The target is a DUF493 domain-containing protein from Helicobacter.

Target sequence: MQMLKEILYPRVWEYAVIGKDENEVKEAIFQILDIPFTFTRIRPSSKGNFISVHIILEVDSQDTRDSIFRALSAHKHIKMVI

Starting binder sequence: QEDKTILYYLKKTAKKVAKKYSDKLAKKVEKYIEKNLDVVTQAFRELLIEEGIEPEVLLEEDGFGKFIAISAIVILLFIAKLLQ

Predicted structure:
Amino acid sequence: MQMLKEILYPRVWEYAVIGKDENEVKEAIFQILDIPFTFTRIRPSSKGNFISVHIILEVDSQDTRDSIFRALSAHKHIKMVI
Amino acid sequence: QEDKTILYYLKKTAKKVAKKYSDKLAKKVEKYIEKNLDVVTQAFRELLIEEGIEPEVLLEEDGFGKFIAISAIVILLFIAKLLQ
């Protein structure tokens, strides 16, 4: 198990961005991210109450990764970021 | 809202689990989470993948138990590492 290992930067990071509405989540991502990224997966939950929007992007530091994580997490249309 | 982020739930779980051992341990685990959020969220994601749990179900009423269980496993791994 590779958990608890130090993360080395720069690297590609994947965020799972969870909300209730696909378009609102996508719009939030466009508002928050000012560096290049790619949508990799968009899938509703089986019960349909939530949707995950996955993005990947290269982050150059822990500060950049954490800043994006916190900005996404604080957005009113985003319910959770992993 | 901040009180619905993975960070909030990980801190809440850390307090519950680590405090059974000591208040000092609980504070250490919480500080580790704050300083190592990238490591913590990576561990959480890796466990979801290993267990075949999709992120979009974690906030559903019947998925929240899985979210708490995964959070507890991540916290127990950190406690085990800190006690070595």

All structures and binding changes described here were computed, not measured.

## Design 1

For binder mutations Leu37 to Phe and Glu56 to Asn, the prediction was that binding fell sharply. Phe37 kept target Phe69 but lost Asp66. In the binder's loop, neutral Asn56 still hydrogen-bonded to target Ser52 but gave up the salt bridge to Arg41. Either mutation could have been responsible, and the starting sequence remained the parent.

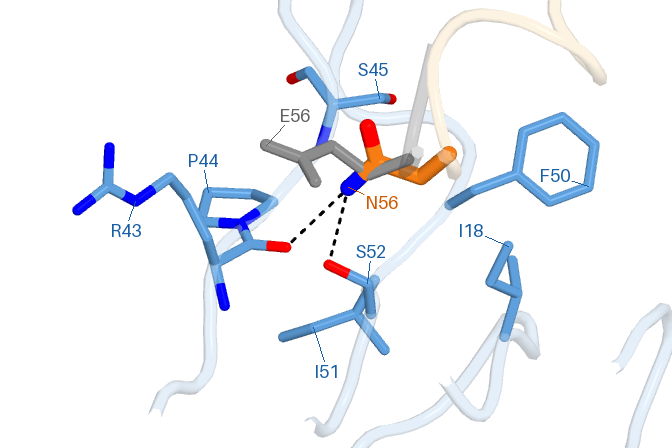
Glu56 to Asn, with the old side chain gray, the new one orange and target residues, including Arg43 and Ser52, blue. These views use one predicted model apiece and draw its polar contacts as dashes; only those that persist from model to model count as bonds in the text.

## Design 2

According to the model, Glu54 to Asp in the binder's loop likely diminished binding. Both acids formed salt bridges with target Arg41 and Arg43, so the contacts did not explain the cost of the shorter side chain. Glu54 stayed.

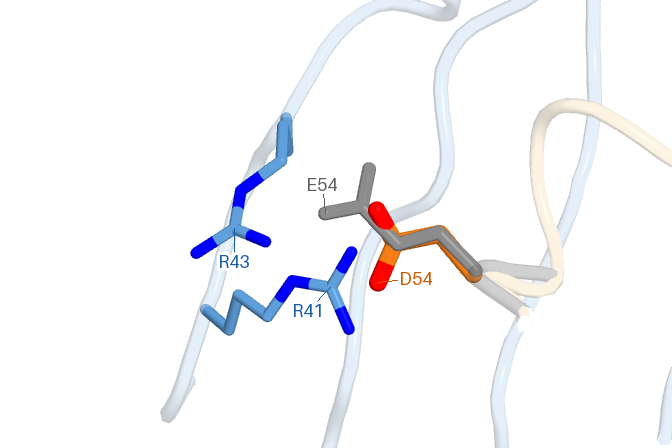
Glu54 to Asp beside target Arg41 and Arg43.

## Design 3

Once Thr41 to Phe and Phe67 to Val were made in the binder, the predicted interaction was roughly preserved. On helix 3, Phe41 reached target Ile82 as well as Phe69, while the smaller Val67 on helix 4 let go of target Met80. A gain may have offset a loss. Neither mutation was kept.

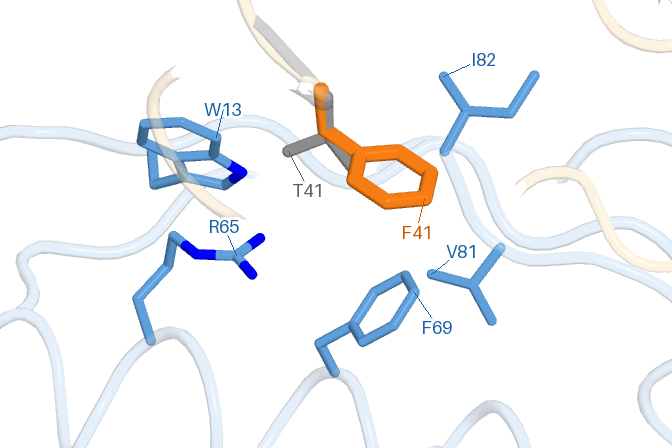
Thr41 to Phe near target Trp13, Phe69 and Ile82.

## Design 4

After binder mutations Asn36 to Tyr and Leu77 to Arg, the modelled interface was plausibly as stable as before. Loop position 36 only grazed target Gln62 with either side chain. On helix 4, Arg77 lost leucine's packing against target Met3, suggesting that this contact was dispensable. The parent was unchanged.

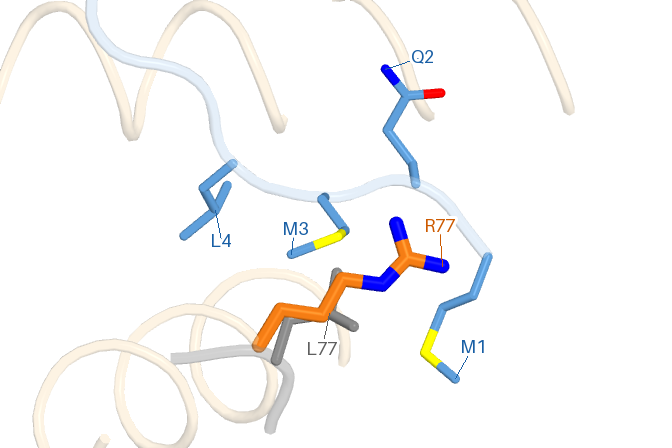
Leu77 to Arg beside target Met1, Gln2, Met3 and Leu4.

## Design 5

The predicted effect of Asp38 to Gln, on binder helix 3, was strongly detrimental. Gln38 still lay against target Ile7, Trp13, Gln62 and Arg65, but hydrogen-bonded to Gln62 instead of Tyr9. The short acid probably suited this site through its bond to Tyr9 and its charge near Arg65. Asp38 was retained.

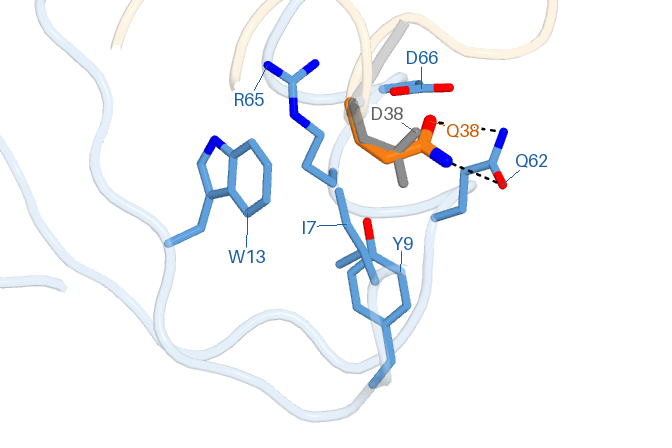
Asp38 to Gln among target Tyr9, Trp13, Gln62 and Arg65.

## Design 6

The computed call for binder mutations Arg45 to Ala and Leu59 to Phe was that binding stayed flat. Trimming position 45 on helix 3 removed a salt bridge to target Glu14. In the loop, Phe59 kept target Phe50 and Met80 and exchanged Lys79 for Ile18. Either the bridge mattered little or the ring compensated. Neither mutation was adopted.

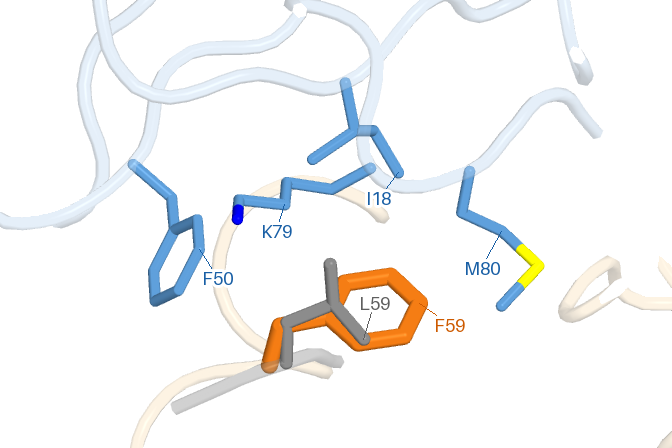
Leu59 to Phe with target Ile18, Phe50, Lys79 and Met80.

## Design 7

The model indicated that binder mutations Glu56 to Lys and Phe67 to Trp likely weakened binding greatly. The complex could not be placed reliably, leaving the new contacts unknown. Lysine may have been repelled by target Arg41 and Arg43, or tryptophan may have crowded target Met80. Both were discarded.

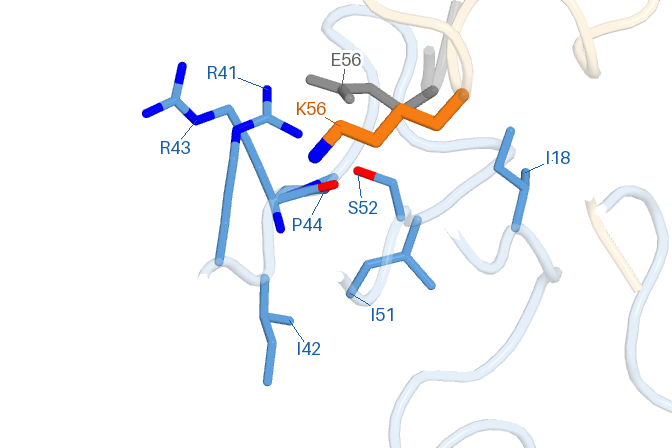
Glu56 to Lys, laid onto the parent's pose, near target Arg41, Arg43 and Ser52.

## Design 8

With Ile6 to Glu and Leu37 to Lys in the binder, the predicted interaction was severely undermined. No dependable binding arrangement emerged. In the parent, Ile6 on helix 1 and Leu37 on helix 3 both covered target Phe69, and Ile6 also met target Ile82. Charged groups were probably costly to bury on this hydrophobic patch, though their separate effects were unknown. Neither was kept.

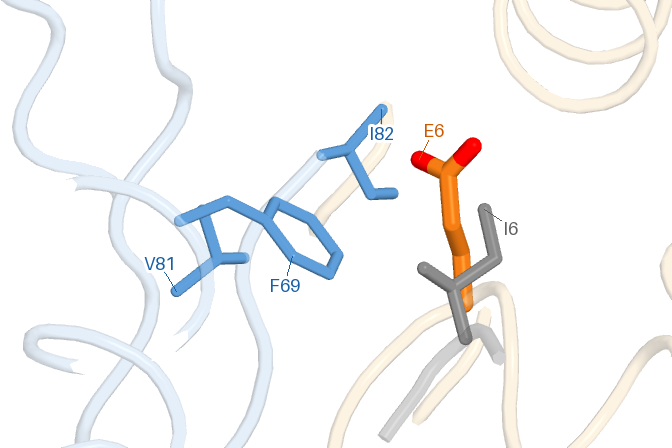
Ile6 to Glu near target Phe69, Val81 and Ile82.

## Design 9

The computed interface after Asp62 to Gly, on binder helix 4, was plausibly as stable as the parent's. The salt bridge to target Lys47 disappeared, while the backbone of binder Glu61 gained a hydrogen bond to that lysine, perhaps making up the difference. Asp62 stayed.

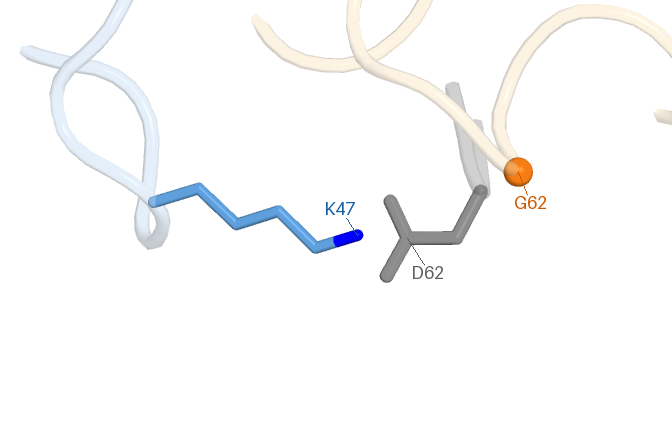
Asp62 to Gly beside target Lys47.

## Design 10

The effect of binder mutations Lys15 to Arg and Arg45 to Lys on predicted binding was about neutral. Position 15, on helix 1, made no lasting target contact in either form. Lys45 still lay against target Ile82 but replaced the Glu14 salt bridge with a hydrogen bond to that residue's backbone, again suggesting that the bridge was optional. The parent stood.

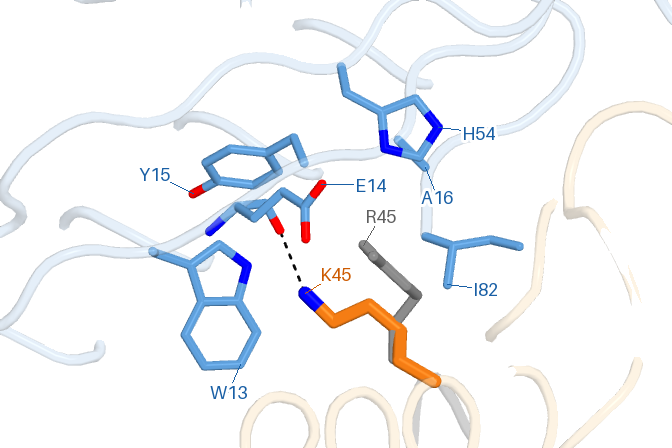
Arg45 to Lys near target Glu14 and Ile82.

## Design 11

For Glu50 to Asp, on binder helix 3, the prediction was essentially unchanged binding. Glutamate had only brushed target Met1, and the shorter acid made no persistent contact, so there was apparently little to lose. Glu50 remained.

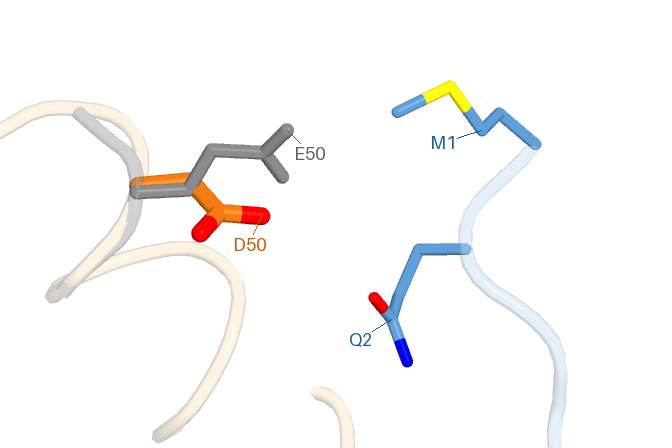
Glu50 to Asp near target Met1 and Gln2.

## Design 12

By the model's estimate, binder mutations Glu46 to Leu and Val57 to Leu likely had little effect on binding. Leu46 on helix 3 settled against target Met3, while Leu57 in the loop only skimmed the polar target stretch from Ser45 to Lys47. Binder Glu54 lost its bridge to target Arg41, possibly cancelling any packing gain. Neither mutation went forward.

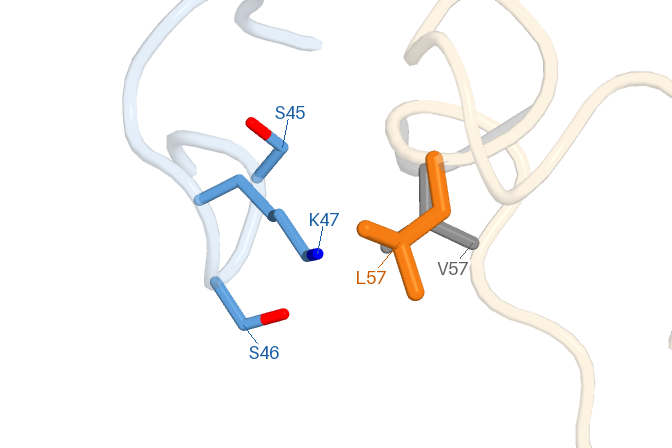
Val57 to Leu beside target Ser45, Ser46 and Lys47.

## Design 13

Once Thr41 to Val was made in the binder, the modelled interaction held at about the parent's level. Replacing the hydroxyl with a methyl kept target Phe69 and added Ile82, but contacts elsewhere with target Trp13 and Arg41 lapsed. As in design 3, extra hydrophobic contact here came with no net benefit, and Thr41 stayed.

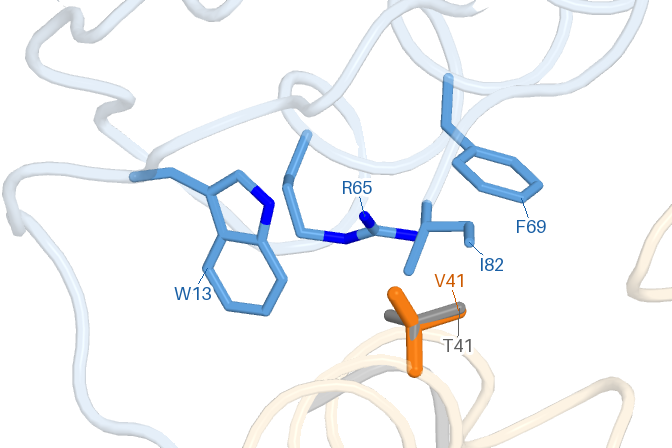
Thr41 to Val among target Trp13, Arg65, Phe69 and Ile82.

## Design 14

After Ile6 to Leu, on binder helix 1, the predicted interface was plausibly more stable. Leucine met target Phe69 and Ile82 just as isoleucine had, and nearby binder Tyr9 gained contact with target Met80. Moving the side chain's branch point may have let the helix sit better on this hydrophobic surface. This design became the parent.

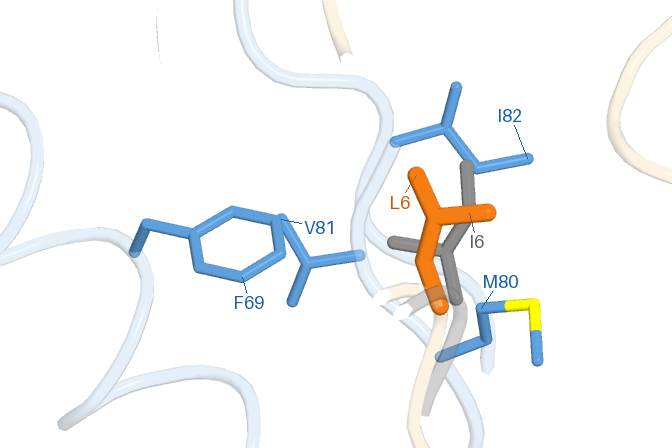
Ile6 to Leu with target Phe69, Met80 and Ile82.

## Design 15

The computed effect of Glu56 to Trp, in the binder's loop, was detrimental. Tryptophan rested on target Ser45 and Ser46 but lost the Arg41 salt bridge and the Ser52 hydrogen bond. Made alone, this mutation supported the inference from designs 1 and 7 that the site preferred an acid. Glu56 was retained.

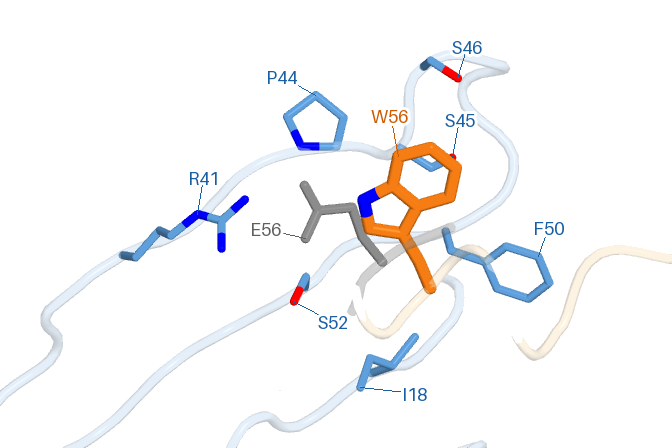
Glu56 to Trp near target Arg41, Ser45, Ser46 and Ser52.

## Design 16

The model's call for Glu34 to Lys, on binder helix 2, was that binding stayed level. Glutamate had been only marginally in contact with target Arg70, and lysine found no stable partner, which may explain why charge reversal was tolerated. The mutation was not kept.

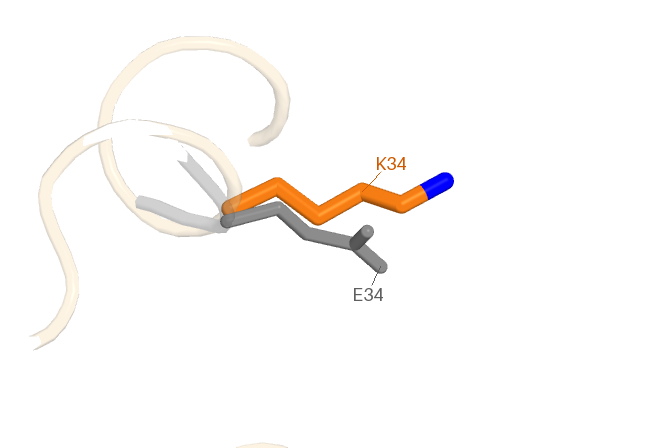
Glu34 to Lys, with no target residue close enough to be drawn.

## Design 17

According to the model, Asp3 to Lys and Val57 to Glu, both in binder loops, likely enhanced binding. Asp3 had lacked a regular partner, whereas Lys3 hydrogen-bonded to the backbone of target Ser73, His75 and Ile78, plausibly through carbonyls around a helix end. Glu57 hydrogen-bonded to the side chain and backbone of target Ser46, where valine had hardly reached Ser45. Either mutation or both could have supplied the gain, and both entered the new parent.

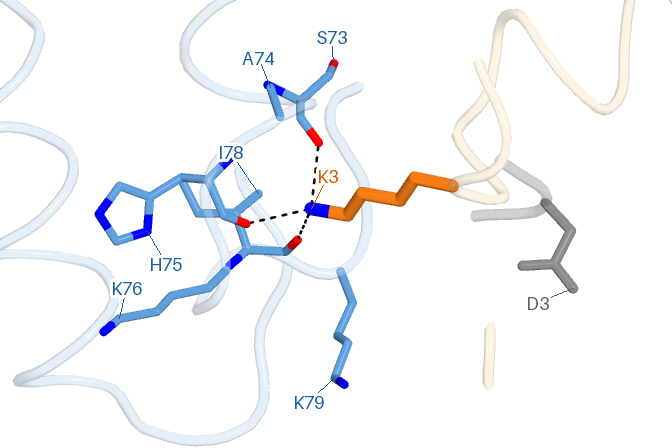
Asp3 to Lys, with the old binder laid onto the new pose, near target Ser73, His75 and Ile78.

## Design 18

With Leu6 to Tyr and Glu46 to Ile in the binder, the predicted interaction was largely preserved. Tyr6 kept leucine's contacts with target Phe69, Met80 and Ile82, suggesting room for a ring. Ile46 lay against target Met3, as Leu46 had, again without a net gain. The parent was unchanged.

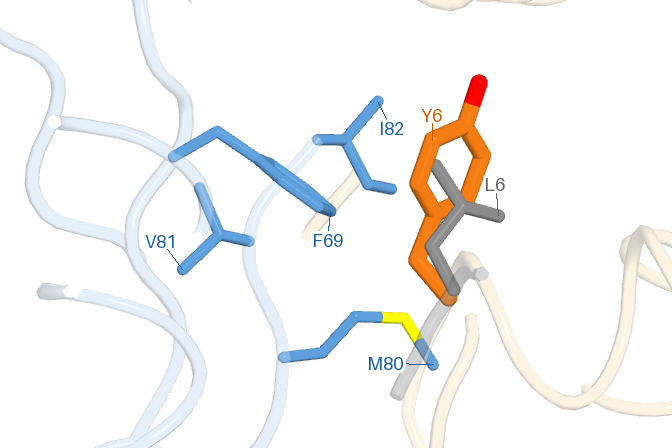
Leu6 to Tyr with target Phe69, Met80 and Ile82.

## Design 19

After Leu37 to Tyr and Thr41 to Leu, on binder helix 3, the modelled interface was plausibly less stable. Tyr37 kept target Asp66 but left Phe69, which also lost contact with binder Leu6. Leu41 could not make the hydrogen bond that threonine formed with target Arg65 in this parent. The added bulk may have disturbed packing around Phe69, though neither mutation was tested alone. Both were dropped.

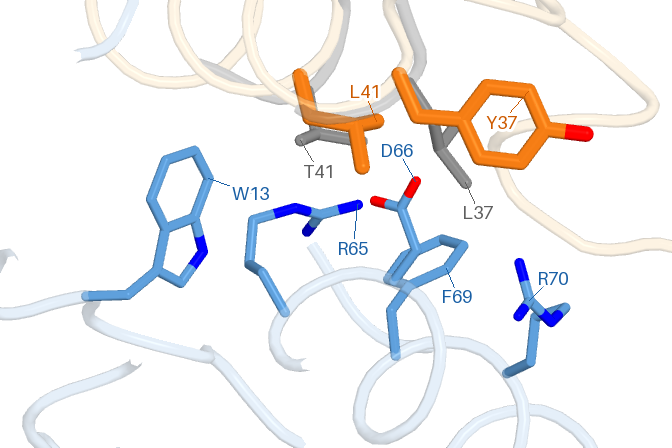
Leu37 to Tyr and Thr41 to Leu near target Arg65, Asp66 and Phe69.

The best design overall was design 17, carrying Asp3 to Lys, Ile6 to Leu and Val57 to Glu. Its interface was modelled with confidence, and it was predicted to bind far better than the starting binder.

Final sequence: QEKKTLLYYLKKTAKKVAKKYSDKLAKKVEKYIEKNLDVVTQAFRELLIEEGIEPEELLEEDGFGKFIAISAIVILLFIAKLLQ

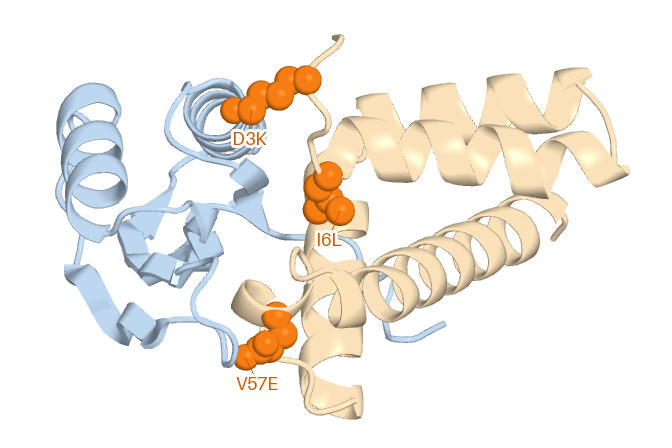
The final complex, with the target pale blue, the binder pale orange and side chains that differ from the start as orange spheres.

The predictions favored hydrophobic cover for target Phe69, Met80 and Ile82, with leucine at binder positions 6 and 37, though tyrosine appeared acceptable at 6. They also favored specific binder acids: Asp38 beside target Tyr9 and Arg65, and Glu54 and Glu56 facing target Arg41 and Arg43. Binder Lys3 and Glu57, long side chains able to hydrogen-bond to the target's backbone, were favored as a pair.

Extra packing on target Met3 brought no evident benefit, and the salt bridges to target Glu14 and Lys47 seemed replaceable. On the binder, the predictions argued against removing the acid at 38 or 56, shortening Glu54, charging positions 6 and 37 together, and, less certainly, placing an aromatic ring at 37.